Q: The target is an NLP/P60 protein from Pelosinus, possibly just one domain of it: MTIEELIKQVGKPYEQLDSNGKALGCLLPIYLLYPHLPRFDWPDNLGEYMRDMFKKHLQKIELEDIKEGDLLLIRLPFGLVHPAVYIGNDEVIDCMVETSLQKSRLGIYSRIEGVFRCQM

The starting nanobody, numbered sequentially rather than by an antibody scheme: QVQLVESGGGLVQAGGSLRLSCAASGSTSIMDLMGWYRQAPGKQRDFLAVIFVSGFAVYADSVKGRFTISRDNAKNTAYLQMNSLKVEDTAVYYCAATEDPRQLDLYWGQGTQVTVSS

Computed backbone of the complex, before any changes:
């Protein structure tokens, strides 16, 4: 799926599990853009699992080098981790229970934990 | 203005149970996240558990299996059921919550003391 096609998916509902019972949730936009990334059962600590999966399968990128299609891990309260897709112009596509798939300004998030690039 | 009011703390013997409550008032919006921290004297504040408006919960490894977080969305209230309490669970327990998880800022309760005696 291209970035343009991902943007057209805005409004797609949040679902905790995919059709095979694997973890989905906030990972929806990541899997729409990069469907080859591994699927897994919903773990006890999704944030730690996402960190490990991103480190294993993606290249760490400096924030200043971010470009369209890069993935962010964003820190939320309570030590939670939130993934997003950078789409340029200080905007991201992300997904939360309350919003479903949405376009957001990157600047609304207080802390970026890391940026990652898929080489394929 | 949003206020978080904790209740249910107190003195309990090791092996016992307590149930903490945290009621959010003064908001026209439901809290998206509600959760609990604790702080023992001279220690950093430790995360315990957080619950989403959906009912999905995340726990610290140290309390998994002993503590259960729940919420009543109609009352904008979160609960922490604490079982099999140990002396090392002695701390001030703080409720925290937010209407919008995209902001790092949390509302905080004043804290409730839990003391576990041997």
């Amino acid at each position: 799926m291209t970035i343009e096609e991902l943007i057209k998916q805005v409004g797609k509902p949040y679902e905790q599990l995919d059709s095979n019972g694997k973890a989905l949730g906030c990972l929806l936009p990541i899997y729409l853009l990069y469907p080859h990334l591994p699927r897994f059962d919903w773990p006890d600590n999704l944030g730690e699992y996402m960190r490990d999966m991103f480190k294993k399968h993606l290249q760490k990128i400096e924030l200043e080098d971010i470009k369209e299609g890069d993935l962010l891990l964003i820190r939320l309260p309570f030590g939670l981790v939130h993934p997003a897709v950078y789409i340029g112009n200080d905007e991201v596509i992300d997904c939360m229970v309350e919003t479903s798939l949405q376009k957001s300004r990157l600047g609304i998030y207080s802390r970026i934990e890391g940026v990652f690039r898929c080489q394929m | 203005q949003v206020q978080l009011v904790e209740s249910g703390g107190g003195l309990v013997q090791a092996g016992g149970s307590l149930r903490l409550s945290c009621a959010a008032s003064g908001s026209t919006s439901i809290m998206d996240l509600m959760g609990w921290y604790r702080q023992a004297p001279g220690k950093q504040r430790d995360f315990l558990a957080v619950i989403f408006v959906s009912g999905f919960a995340v726990y610290a490894d140290s309390v998994k299996g002993r503590f259960t977080i729940s919420r009543d969305n109609a009352k904008n209230t979160a609960y922490l059921q604490m079982n099999s309490l140990k002396v090392e669970d002695t701390a001030v327990y703080y409720c925290a919550a937010t209407e919008d998880p995209r902001q790092l800022d949390l509302y905080w309760g004043q804290g409730t003391q839990v003391t576990v005696s041997s």

A: Every structure and binding outcome here is a prediction, with no measured affinity behind it.

Q: What does V50P/F52Y do in the nanobody's CDR2?

A: It is predicted to impair binding, so the starting design stays. Both positions still meet the target's Leu80, and Pro50 keeps Phe78. Elsewhere, contacts with the target's Phe78 and Gly79 shift and one with Val97 disappears, leaving no clear cause.

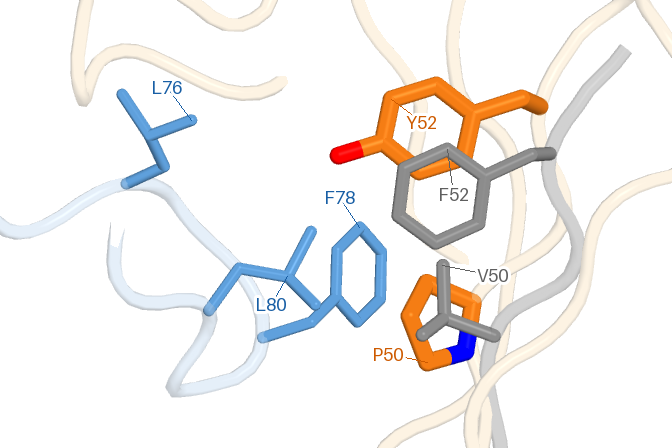
V50P/F52Y by target Leu76, Phe78 and Leu80, with old side chains gray, new ones orange and target residues blue. Dashes in these pictures mark polar contacts in a single prediction; the text goes by what most predictions agree on, which may be fewer bonds.

Q: And D32T/F56Y, in CDR1 and CDR2?

A: Computed binding goes up, making this the best design so far. The binder's Asp32 sat near the like-charged target Glu98, whereas neutral Thr32 hydrogen-bonds to it. Tyr56 keeps the target's Trp42 and adds contact with Leu46, including a backbone hydrogen bond. Either swap could be responsible.

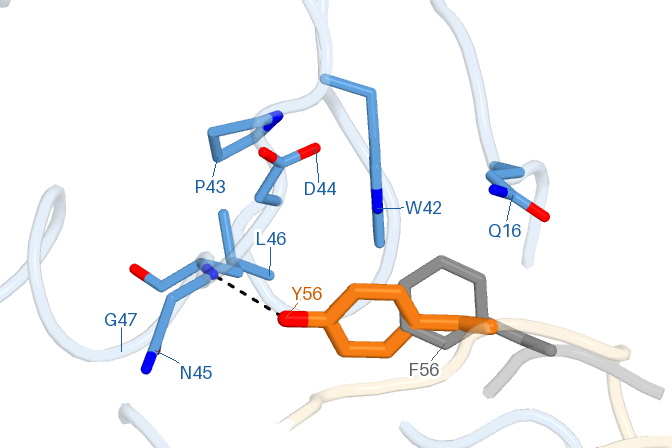
F56Y near target Trp42 and Leu46.

Q: What about T32D/P101I, which reaches into CDR3?

A: The variant is predicted to be neutral and is not kept. Asp32 again faces the target's acidic Glu98, while Ile101 touches the target's Leu76 as well as the Met96 that proline reached. Repulsion and extra hydrophobic contact may cancel.

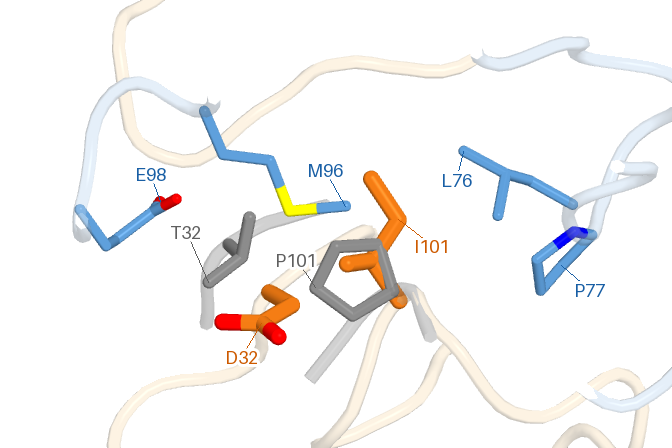
T32D/P101I by target Leu76, Met96 and Glu98.

Q: How does V50A/Y56N fare?

A: It is a poorer predicted binder. Ala50 still meets the target's Phe78 but falls short of Leu80. Asn56 keeps the target's Trp42 and trades Leu46 for a hydrogen bond to Gln16. Both swaps remove nonpolar surface, which may explain the loss.

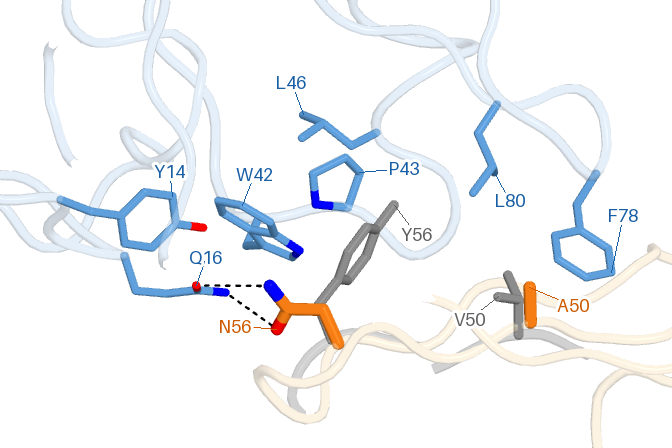
V50A/Y56N near target Gln16, Trp42, Phe78 and Leu80.

Q: And V50L/S54W, both in CDR2?

A: Computed binding goes down sharply. Leu50 keeps the target's Phe78 and Leu80, and Trp54 rests against its Val97, which serine only grazed. However, the binder's Thr32, Tyr56 and Val58 lose packing, suggesting that the added bulk displaces its neighbors.

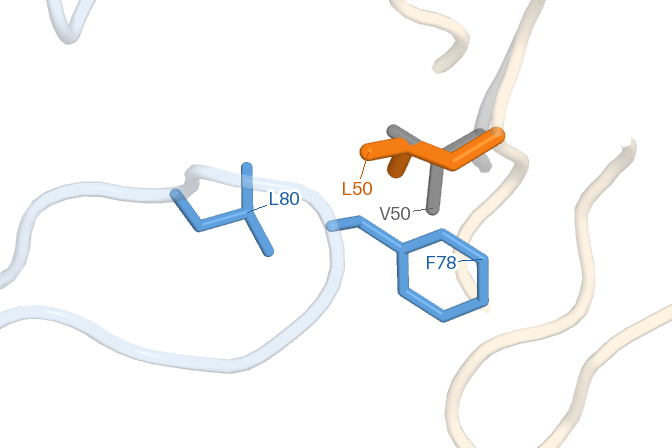
V50L beside target Phe78 and Leu80.

Q: What happens with P101I/R102H in CDR3?

A: This is a predicted gain and becomes the best design so far. Ile101 adds the target's Leu76 to Met96. His102 gives up arginine's contact with the target's Met96, keeps Ile108 and Tyr109, and hydrogen-bonds through its backbone to Ser110. The binder's Ser54 also gains hydrogen bonds to target Glu98, though Tyr56 loses its bond to target Leu46. A closer CDR3 fit may help, but neither swap is tested alone.

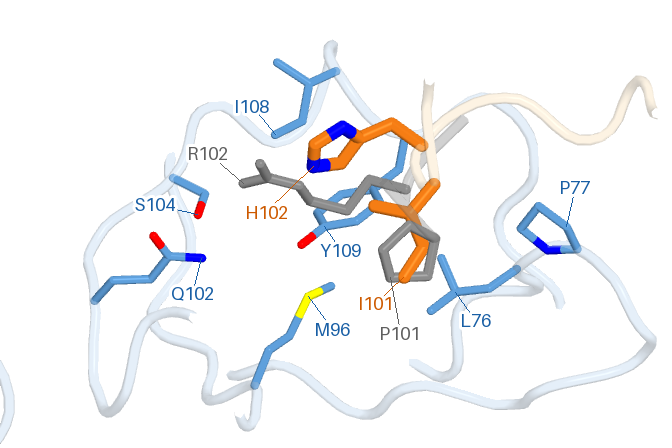
P101I/R102H by target Leu76, Met96, Ile108 and Tyr109.

Q: How about L33R/L104M, in CDR1 and CDR3?

A: The pair is predicted to be deleterious. Arg33 forms a salt bridge with the target's Glu98 but loses Pro77, and the binder's Ser54 lets go of Glu98. Leu104 nestled against the target's Arg75, Leu76, Pro77 and Arg111, whereas Met104 makes only a backbone hydrogen bond to Arg111. The new polar contacts apparently cannot replace what is lost.

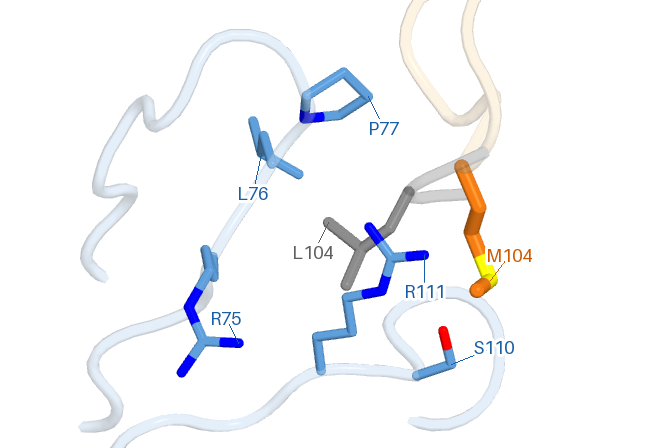
L104M by target Arg75, Leu76, Pro77 and Arg111.

Q: What does A96P/D100H do in CDR3?

A: Computed binding goes down. Pro96 meets the target's Phe78 as alanine did, and His100 loses aspartate's faint touch on target Pro77. The binder's Ser54 loses its bonds to target Glu98, while Tyr56 regains target Leu46. Proline may alter the loop's shape, but the contacts leave the cause open.

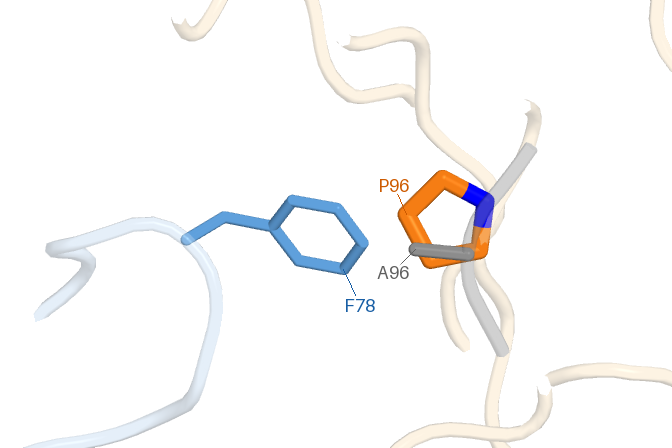
A96P beside target Phe78.

Q: And G35T/L104R, in CDR1 and CDR3?

A: It is a large predicted loss, and the complex cannot be modelled reliably. The binder's Gly35 lay at the edge of target Phe78, where a side chain may not fit. Arg104 would also bring positive charge toward the target's Arg75 and Arg111. Both explanations are inferences from the earlier structure.

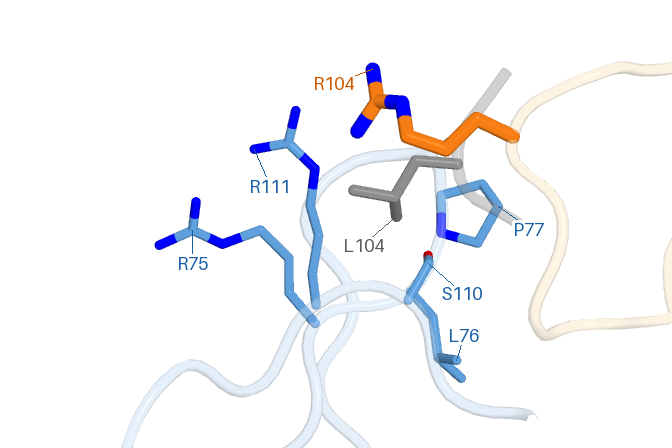
L104R near target Arg75, Pro77 and Arg111.

Q: What comes of Y56F/L106P, in CDR2 and CDR3?

A: The variant is predicted to impair binding. Tyr56 only brushes the target's Trp42 in the best design so far, and Phe56 settles against target Val97 instead. Pro106 loses leucine's contact with the target's Phe78 and constrains the backbone, making it the likelier cause.

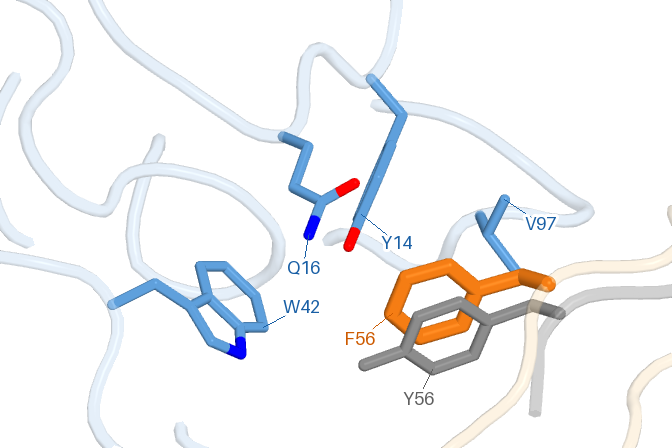
Y56F near target Trp42 and Val97.

Q: And G35M/V58Y, in CDR1 and CDR2?

A: This is a much poorer predicted binder, with no dependable bound arrangement. Methionine replaces the glycine near the target's Phe78, and tyrosine replaces the small valine against target Leu80. Either could crowd this hydrophobic patch.

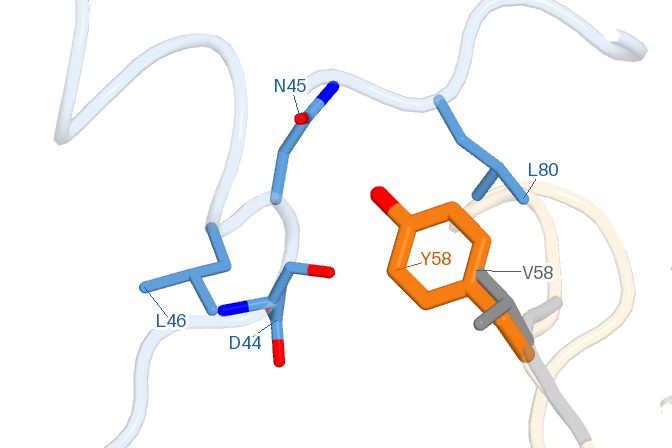
V58Y laid onto the earlier design's pose, near target Asp44, Leu46 and Leu80.

Q: What about V53A/Q103K, in CDR2 and CDR3?

A: Computed binding is essentially unchanged, so the variant is not kept. Ala53, like valine, only skims the target's Glu98. Lys103 loses glutamine's hydrogen bond to the backbone of target Ile108 and just brushes Pro77 and Ser110. That bond seems dispensable here.

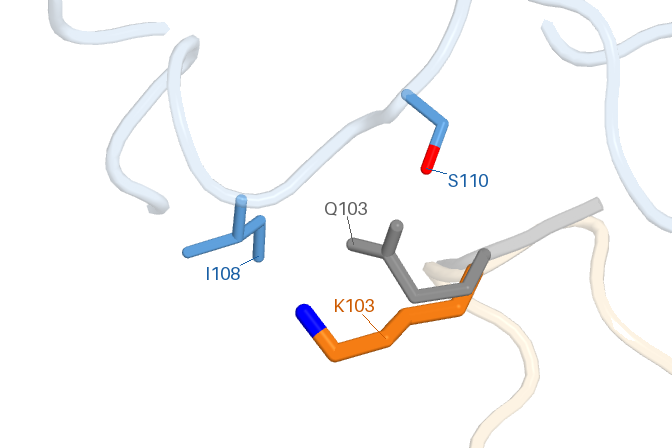
Q103K by target Ile108 and Ser110.

Q: How does F52V/L106N turn out?

A: It is a predicted loss. The binder's Phe52 lay against the target's Leu80 and Val97, but valine scarcely reaches Leu80. Asn106 still meets target Phe78, though a polar amide probably suits that ring less than leucine does. The binder's Ser54 also loses its bonds to target Glu98.

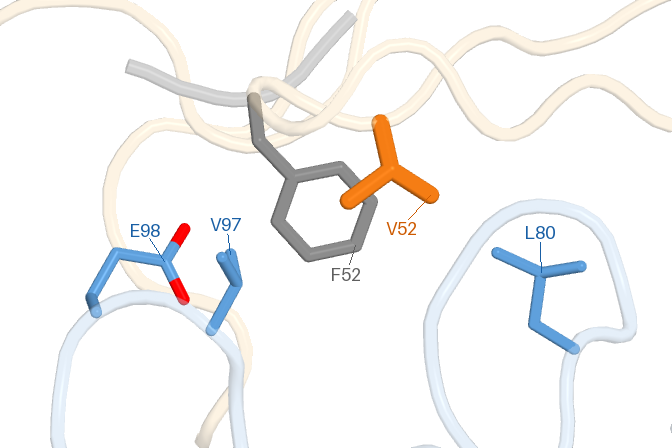
F52V by target Leu80, Val97 and Glu98.

Q: And G35F/L104R?

A: The pair is predicted to be strongly deleterious, and no trustworthy complex emerges. Phe35 could collide with the target's Phe78, and Arg104 could repel its Arg75 and Arg111. Both variants with Arg104 also replace Gly35, so these effects cannot be separated.

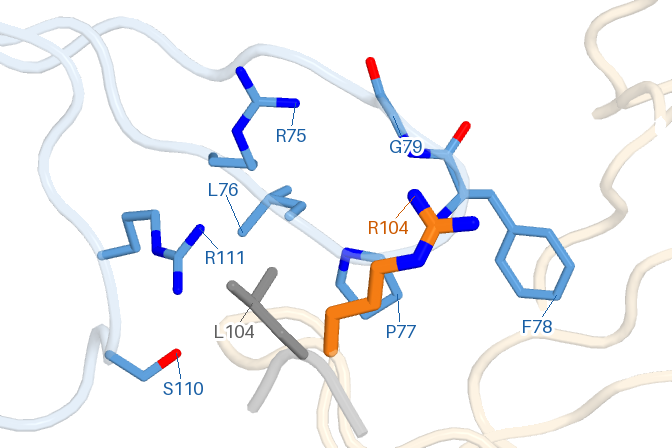
L104R laid onto the earlier design's pose, near target Arg75, Phe78 and Arg111.

Q: What does V50A/D100T do?

A: Computed binding goes down. Ala50 again loses the target's Leu80, while Thr100 grazes target Pro77 much as aspartate did. The binder's Ser54 no longer bonds to target Glu98. Both alanine variants fare worse, suggesting that valine fills useful space, though neither isolates it.

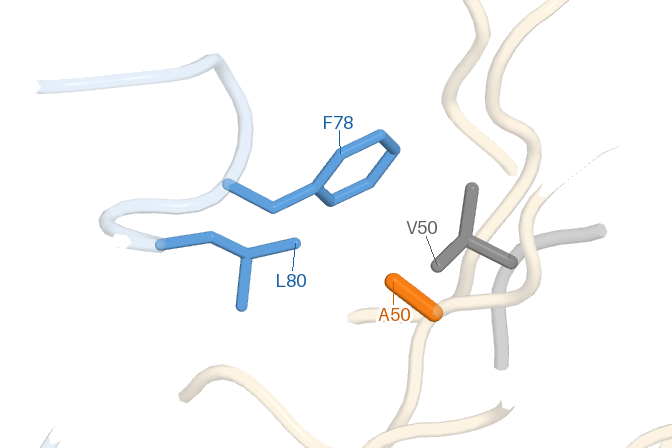
V50A beside target Phe78 and Leu80.

Q: And I101K/L104W in CDR3?

A: It is predicted to impair binding severely. Lys101 keeps the target's Met96 and trades Leu76 for a salt bridge with Glu98, which the binder's Ser54 releases. Trp104 touches the same target residues as leucine, but the binder's Leu33 loses target Pro77. Charge at a hydrophobic spot, or excess bulk, may be responsible.

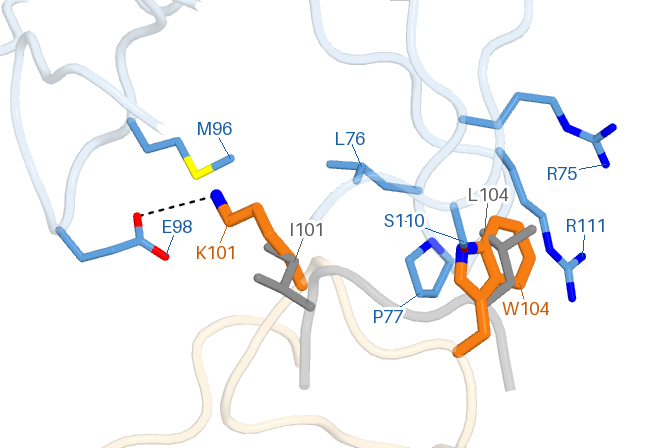
I101K/L104W by target Arg75, Leu76, Met96, Glu98 and Arg111.

Q: What about M31L/Y56F, in CDR1 and CDR2?

A: This is a better predicted binder and becomes the best design so far. Phe56 again exchanges a glancing contact with the target's Trp42 for packing against Val97, a good nonpolar match. Neither methionine nor leucine at binder position 31 touches the target consistently, so any contribution there is probably indirect. The result adds to the suspicion that Pro106 hurt the earlier Y56F variant.

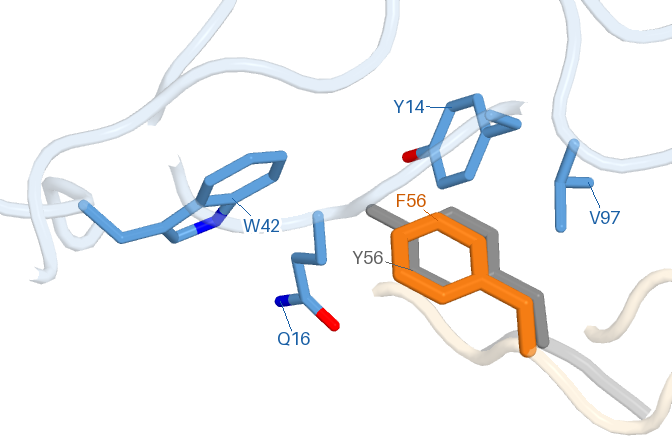
Y56F by target Trp42 and Val97.

Q: How does I101P/H102R fare?

A: Computed binding falls steeply with these starting residues restored. Pro101 loses the target's Met96 and only skims Leu76 and Pro77. Arg102 keeps target Ile108 and Tyr109 but lacks the backbone hydrogen bond to Ser110. This supports the value of the binder's Ile101 and His102 as a pair.

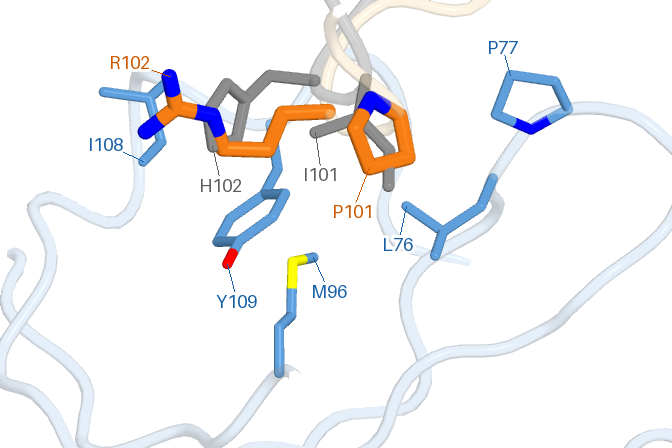
I101P/H102R by target Leu76, Met96, Ile108 and Tyr109.

Q: And D100T/L106Q in CDR3?

A: It is a large predicted loss. Thr100 has no lasting target contact, and polar Gln106 moves from the target's Phe78 to Pro77. The binder's His102 and Gln103 lose their hydrogen bonds to the target backbone, and Phe56 leaves target Val97, suggesting a wider loosening.

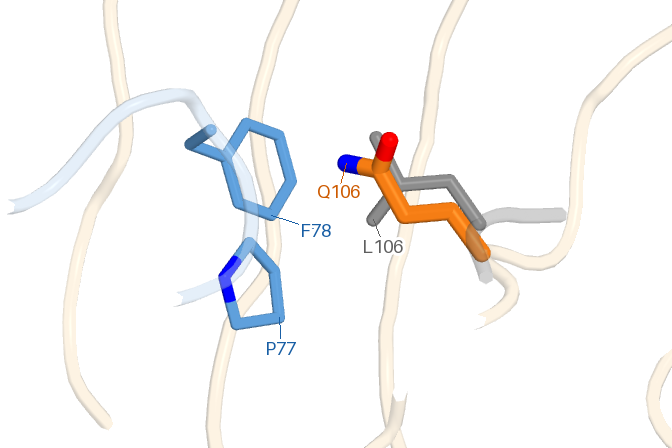
L106Q by target Pro77 and Phe78.

Q: Which design is best overall?

A: The one carrying M31L/D32T/P101I/R102H, with position 56 back at phenylalanine. It is a far better predicted binder than the start, with a confidently modelled interface: QVQLVESGGGLVQAGGSLRLSCAASGSTSILTLMGWYRQAPGKQRDFLAVIFVSGFAVYADSVKGRFTISRDNAKNTAYLQMNSLKVEDTAVYYCAATEDIHQLDLYWGQGTQVTVSS

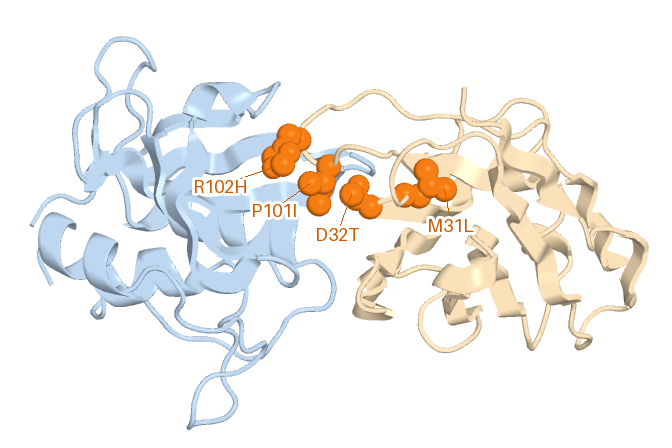
The final complex, with the target pale blue, the binder pale orange and side chains that differ from the start as orange spheres.

Q: What does this target want from a binder?

A: The predictions favor a close hydrophobic fit around the target's Phe78 and Leu80. The binder's Leu33, Tyr37, Phe47, Val50, Ala96 and Leu106 surround Phe78, while Val50, Phe52 and Val58 cover Leu80. Its aromatic Phe52 and Phe56 meet target Val97.

In CDR3, they favor nonpolar Ile101 against the target's Leu76 and Met96, paired with His102 against Ile108 and Tyr109, and medium-sized Leu104 between Arg75, Pro77 and Arg111. Near the target's Glu98 they lean toward neutral residues such as the binder's Thr32 and Ser54, and binder Lys64 keeps a salt bridge with target Asp44. Binder positions 53 and 103 appear tolerant.

Because the swaps come in pairs, the cautions are tentative. The predictions disfavor replacing the binder's Gly35, Val50 or Leu104, shrinking Phe52, putting proline or polar residues at 106, and trading hydrophobic contact for a salt bridge to the target's Glu98.